Minibinder design against UPF0125 protein Metme_0597

The target is UPF0125 protein Metme_0597, from Gammaproteobacteria.

Target sequence: MANDVIAVEVAYATPQRQAIIAVTLPADSTAEQAIRASGILREFPEIDLSVQEIGIFGSACKRDKTIADGDRVEIYRPLVQDPMEARRNRVRK

Starting binder sequence: SMSPMEILIEMLDNVLDDPELTVEDLERVLDAMEDIYENGGLSKGEKIRAQTKYDIVLNRAKALQ

All structures and effects on binding described here come from a structure prediction model, and none has been measured in a laboratory.

Trial 1. L12Y and D31K are made together in the starting binder, and the design ranks far worse. Binder L12 originally grazes target R72 and E74, while binder D31 forms a salt bridge with target R90. The edited binder cannot be placed reliably, so its contacts are unknown. Lysine may repel the arginine, and tyrosine may be too bulky for its place on helix 1, but the two effects cannot be separated. The starting design remains the running best.

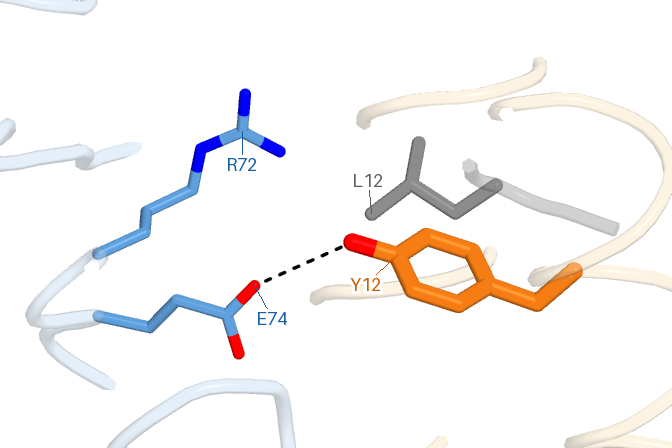
Binder edit L12Y beside target R72 and E74, with the old side chain in gray, the new one in orange and target residues in blue. Throughout, dashed lines are the polar contacts of just the one model drawn; the text counts only contacts that most of the models share.

Trial 2. The pair L30E and I48R is predicted to destabilize the complex. In the running best, binder L30 on helix 2 rests against target R90, and binder I48 on helix 3 lies against target Y76 and L79. No dependable bound structure emerges for the variant. Both edits put a charge where a hydrophobic side chain meets the target, so lost nonpolar packing is a plausible cost at either site.

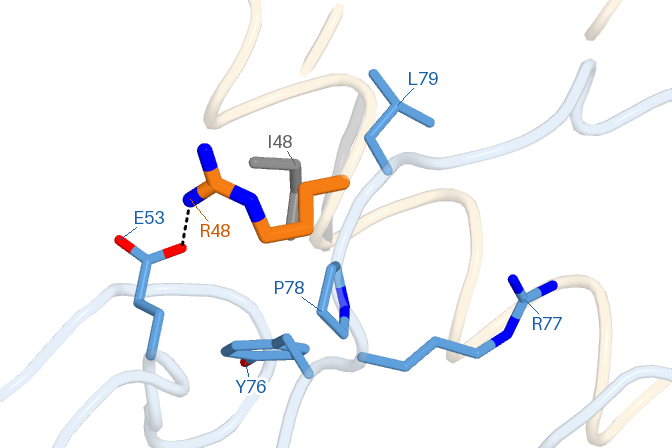
Binder edit I48R with target E53, Y76, R77, P78 and L79.

Trial 3. With K47L alone, predicted affinity falls. Binder K47, early in helix 3, leans on target L79. Leucine might seem a natural partner for another leucine, yet the variant's position on the target is uncertain, and the original contact does not explain the loss. The edit is dropped.

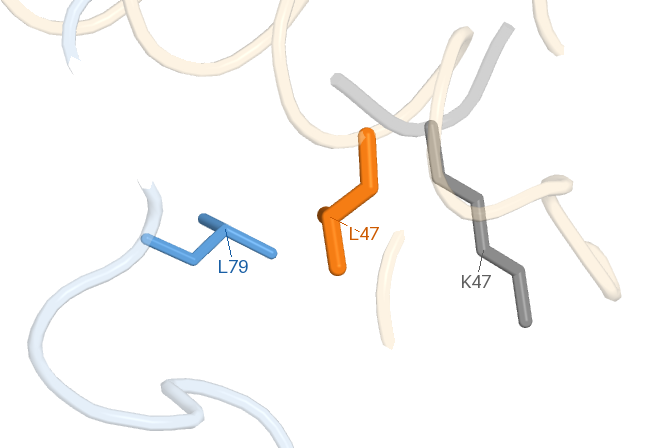
Binder edit K47L next to target L79.

Trial 4. A61L leaves the ranking about the same. Neither alanine nor leucine at this position late in helix 3 keeps a steady contact with the target, so the added hydrophobic surface appears to go unused. Elsewhere, the salt bridge between binder E27 and target R90 disappears without an evident net cost. The running best keeps A61.

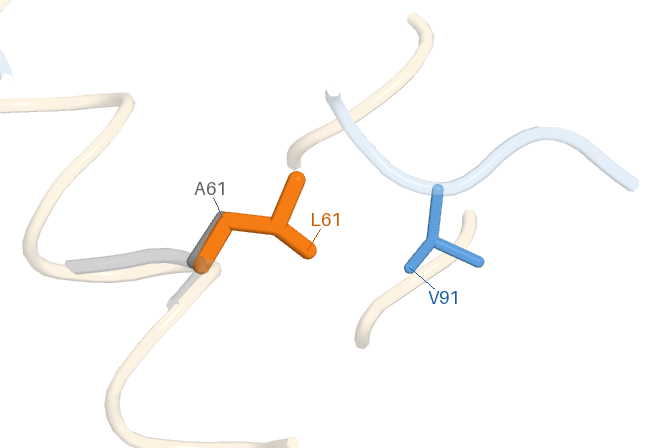
Binder edit A61L shown with target V91.

Trial 5. N59Y ranks worse than the running best. Binder N59 on helix 3 hydrogen bonds to the backbone of target T14 and R17 and nestles against target R17 and Q18. The tyrosine variant has no trustworthy docked arrangement. A large aromatic ring probably cannot reproduce the bonds that a short amide makes so close to the target's main chain.

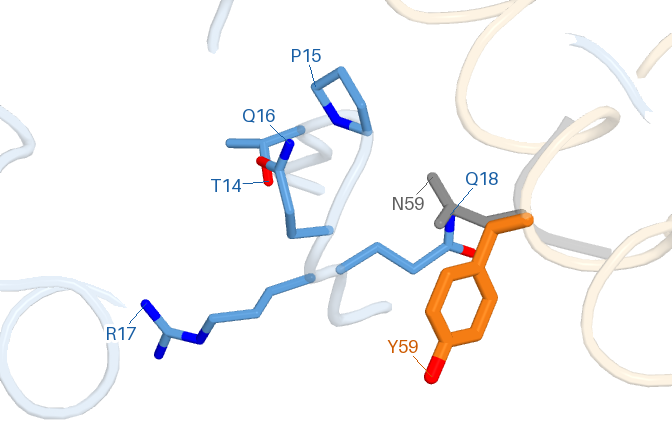
Binder edit N59Y along target T14, P15, Q16, R17 and Q18.

Trial 6. L12F and E27R together lower predicted affinity. Before the edits, binder L12 lightly touches target R72 and E74, and binder E27 pairs with target R90; afterwards the binding geometry is too uncertain to read. As in trial 1, an aromatic residue at binder position 12 accompanies an acid-to-base swap facing target R90. Crowding and charge repulsion are both possible causes, and neither edit is kept.

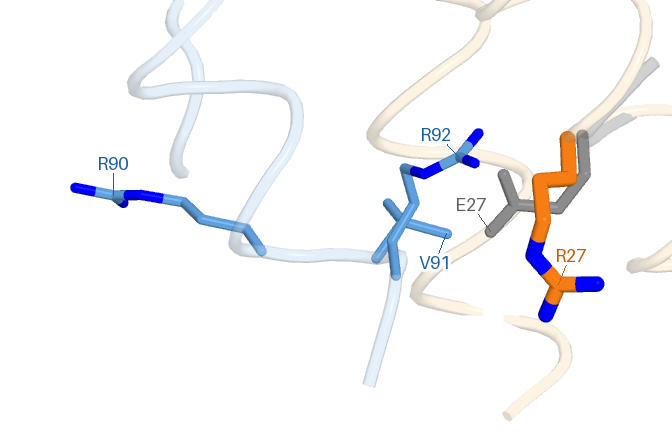
Binder edit E27R with target R90, V91 and R92.

Trial 7. Q65M makes no appreciable difference to predicted affinity. The binder's last residue skims target V91 and R92 as glutamine and target R90 as methionine, and a contact appears between binder Q51 and target L79. The chain end seems too loosely engaged here for the swap to matter. The starting design is still the running best.

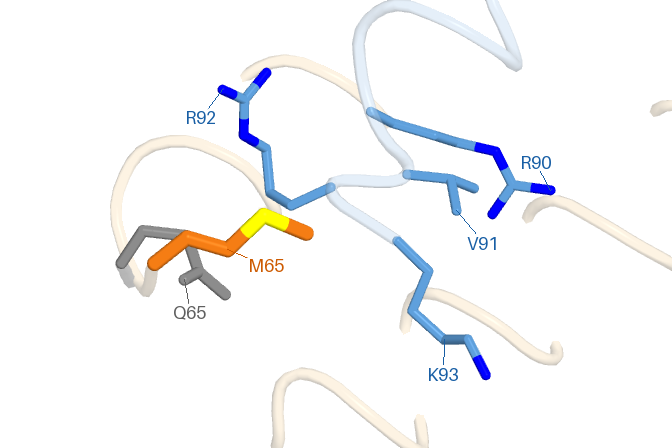
Binder edit Q65M with target R90, V91, R92 and K93.

Trial 8. K53L is predicted to stabilize the complex greatly. Binder K53 on helix 3 forms a salt bridge with target E74, but it also sits close to the like charge of target R72. Leucine gives up the bridge and only brushes target E74, while binder I48 loses its contact with target Y76. Since little new packing appears, the gain probably comes from relieving repulsion and sparing the cost of stripping water from a charged group. A salt bridge has to be judged together with the charges around it. K53L is carried forward in the new running best.

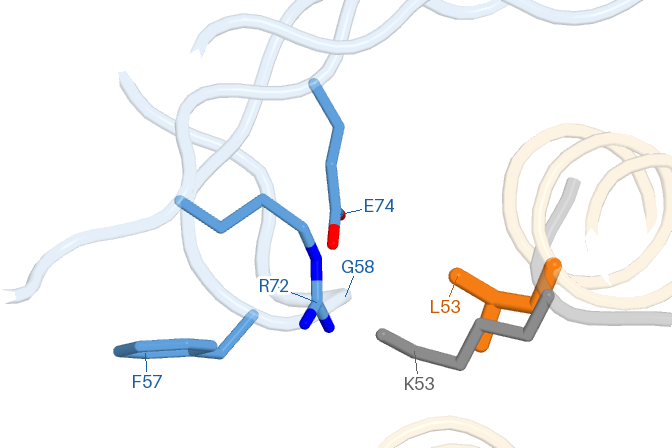
Binder edit K53L among target F57, G58, R72 and E74.

Trial 9. With N59I, predicted affinity falls sharply. Isoleucine lies along target P15, Q16, R17 and Q18, but it cannot make asparagine's hydrogen bonds to the backbone of target T14 and R17. Taken with N59Y, this suggests that the site needs a compact polar partner, and that covering those backbone groups with hydrocarbon is a poor substitute. Binder N59 stays.

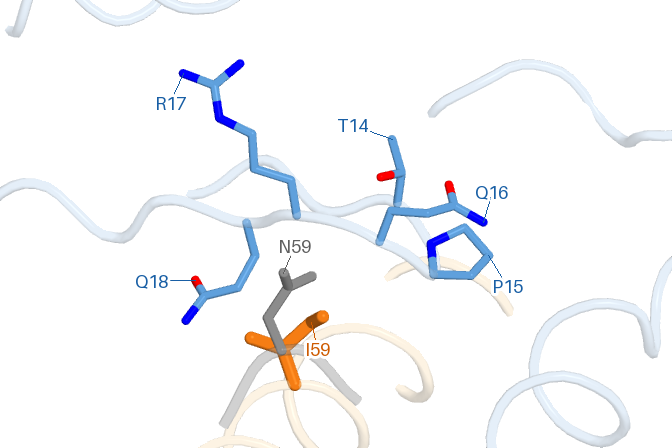
Binder edit N59I beside the target stretch from T14 to Q18.

Trial 10. I56Q ranks far worse. In the running best, binder I56 on helix 3 makes only glancing contact with target A11, A13, Q18 and I20, and with glutamine the binder has no well-defined placement. Such light contacts hardly account for so large a loss. One possibility is that isoleucine shelters a mostly nonpolar patch where an amide would lack hydrogen-bond partners.

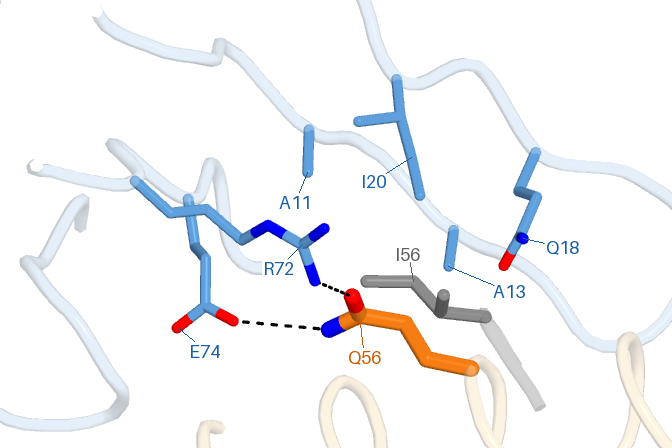
Binder edit I56Q with target A11, A13, Q18, I20, R72 and E74.

Trial 11. K47L combined with L53F ranks about level with the running best. Binder L47 settles against target L79, which the lysine only grazes in this background, and binder F53 reaches target G58. Binder I48 regains target Y76, while binder R49 loses its salt bridge with target E53. These changes may offset one another. Phenylalanine also keeps binder position 53 uncharged, consistent with trial 8, although its own effect is not isolated. Neither edit is adopted.

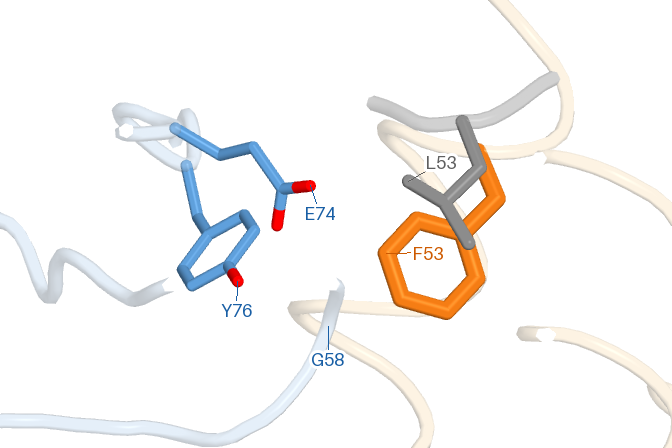
Binder edit L53F with target G58, E74 and Y76.

Trial 12. I9Q is predicted to destabilize the complex. Binder I9 on helix 1 sits against target F57 and G58. Glutamine keeps the first contact and hydrogen bonds to the backbone of the second. Elsewhere, binder M5 meets target G58 and binder Y54 bonds to target R90, but binder Q51 parts from target P83. The added bonds bring no net benefit, perhaps because a long, flexible polar side chain is costly to fix beside an aromatic ring.

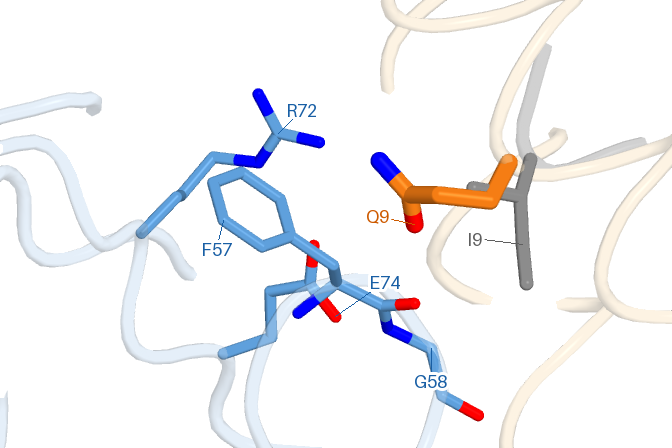
Binder edit I9Q with target F57, G58, R72 and E74.

Trial 13. With K62E, predicted affinity rises. Binder K62, near the end of helix 3, hydrogen bonds to the backbone of target P15. Glutamate instead lies against target R90 and forms a salt bridge with it, while binder E34 loses its packing against target R87. Replacing a positive charge with a negative one plausibly suits this arginine-rich end of the target, through less repulsion, more attraction or both. K62E joins K53L in the running best.

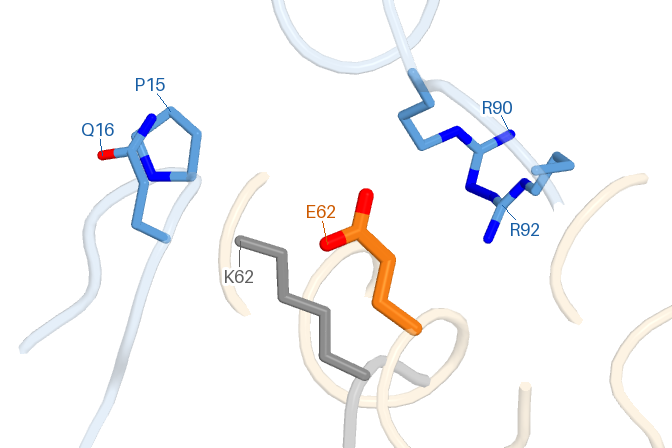
Binder edit K62E with target P15, Q16, R90 and R92.

Trial 14. L12F, now on its own, ranks worse. Phenylalanine presses against target R72, whereas leucine only skirts target R72 and E74, and binder I56 gains contact with target A13 and Q18. The extra contacts do not explain the decline. All the variants with an aromatic residue at binder position 12 fare poorly, which hints that a ring fits awkwardly there. Leucine is retained.

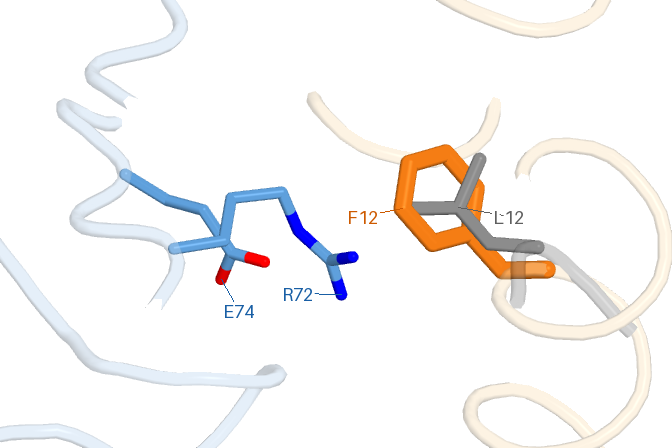
Binder edit L12F beside target R72 and E74.

Trial 15. E62Q leaves predicted affinity essentially unchanged. The salt bridge with target R90 is lost, and glutamine hydrogen bonds to the backbone of target P15, as the original lysine does. A neutral residue thus serves about as well as the acid, suggesting that the gain in trial 13 owes much to removing the positive charge. The running best keeps E62.

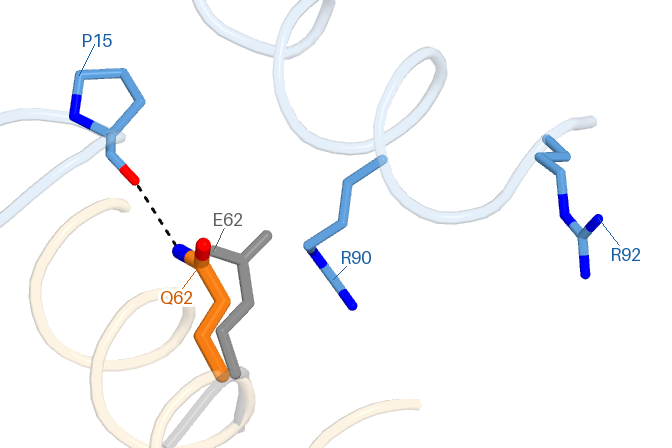
Binder edit E62Q with target P15, R90 and R92.

Trial 16. Q51N and E62R together are predicted to destabilize the complex. Binder Q51 on helix 3 hydrogen bonds to the backbone of target R77, P78 and V80 and touches target L79 and P83. The shorter asparagine bonds to target R87 instead. Binder R62 bonds to the backbone of target P15 and R90, but the salt bridge is gone. Helix 2 also changes partners: binder E27 and L30 leave target R87 for target V91 and R90 respectively, and binder D31 pairs with target R90. Either the lost hold on the target loop or the restored positive charge could be responsible, and both edits are discarded.

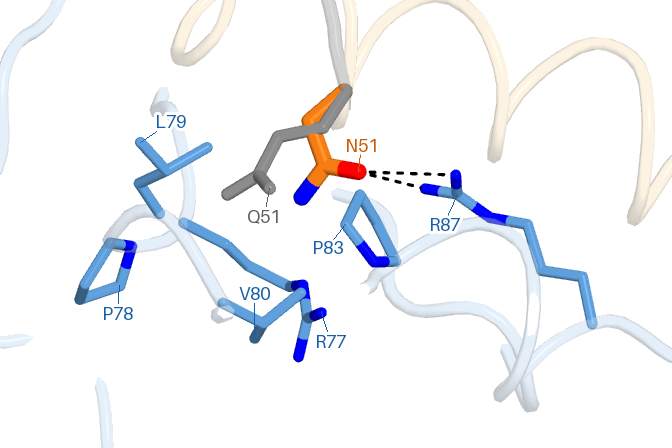
Binder edit Q51N with target R77, P78, L79, V80, P83 and R87.

Trial 17. I9T together with L58F ranks better. Binder T9 stays against target F57 and adds a hydrogen bond to its backbone, giving up isoleucine's contact with target G58. On helix 3, binder F58 keeps leucine's contacts with target P15 and R87 and extends to target A86. Binder M5, L12 and L16 also gain packing with target G58, R72 and I20 respectively. A smaller residue may let helix 1 sit closer, and the ring may fill its space more fully, but neither edit can be credited alone. Both enter the running best.

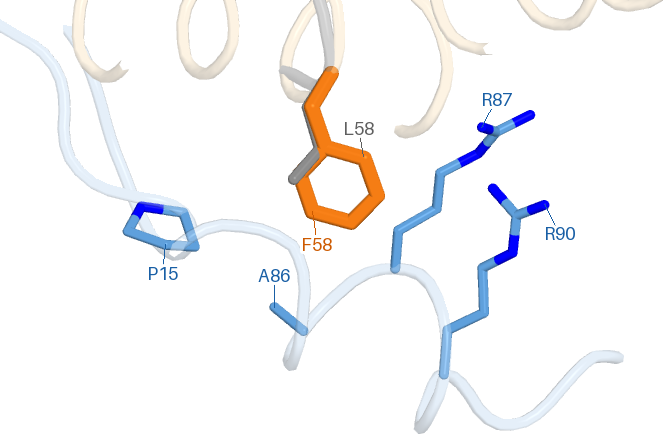
Binder edit L58F among target P15, A86, R87 and R90.

Trial 18. T9V neither raises nor lowers predicted affinity appreciably. Valine, close to threonine in shape, preserves the contact with target F57 without the backbone hydrogen bond. That bond therefore looks dispensable, and a compact, branched shape may matter more, which would also fit the result with glutamine. The running best keeps T9.

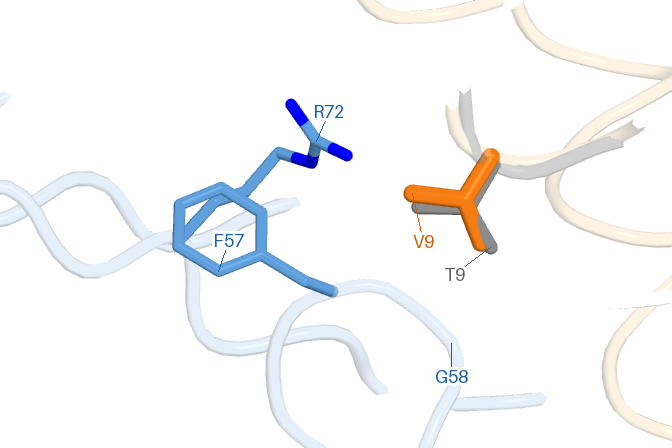
Binder edit T9V with target F57, G58 and R72.

The best design overall is that of trial 17, carrying I9T, K53L, L58F and K62E. It ranks far better than the starting design, and its interface is predicted with confidence.

Final binder sequence: SMSPMEILTEMLDNVLDDPELTVEDLERVLDAMEDIYENGGLSKGEKIRAQTLYDIVFNRAEALQ

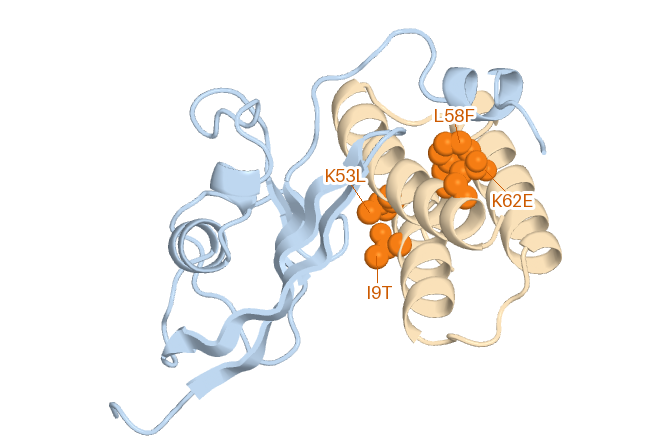
The whole final complex, with the target in pale blue, the binder in pale orange and the side chains that differ from the start as orange spheres.

The predictions favor a binder whose helix 3 holds the target's backbone with well-placed amides. Binder N59 bonds to target T14, and both replacements rank lower. Binder Q51 bonds to target R77, P78 and V80, although its only edit comes in a pair. Around them, nonpolar side chains appear suitable: binder I48 against target Y76 and L79, isoleucine at binder position 56, and binder F58 between target P15, A86 and R87. Binder R49, T52 and D55 also line this face, but their importance is untested.

Near the target's arginines, the predictions favor neutral or acidic residues. The clearest gain comes from leucine in place of lysine at binder position 53, near target R72, and binder position 62 does about equally well with glutamate or glutamine. The modelled complex also pairs binder D13 with target R72, and binder E27, D31 and E34 with target R87. On helix 1, threonine or valine suits binder position 9 beside target F57, and leucine suits position 12.

On the same computed evidence, the things to avoid are positive charge facing target R72 or R90, an aromatic ring at binder position 12, glutamine at binder positions 9 and 56, and bulky or hydrophobic replacements for binder N59.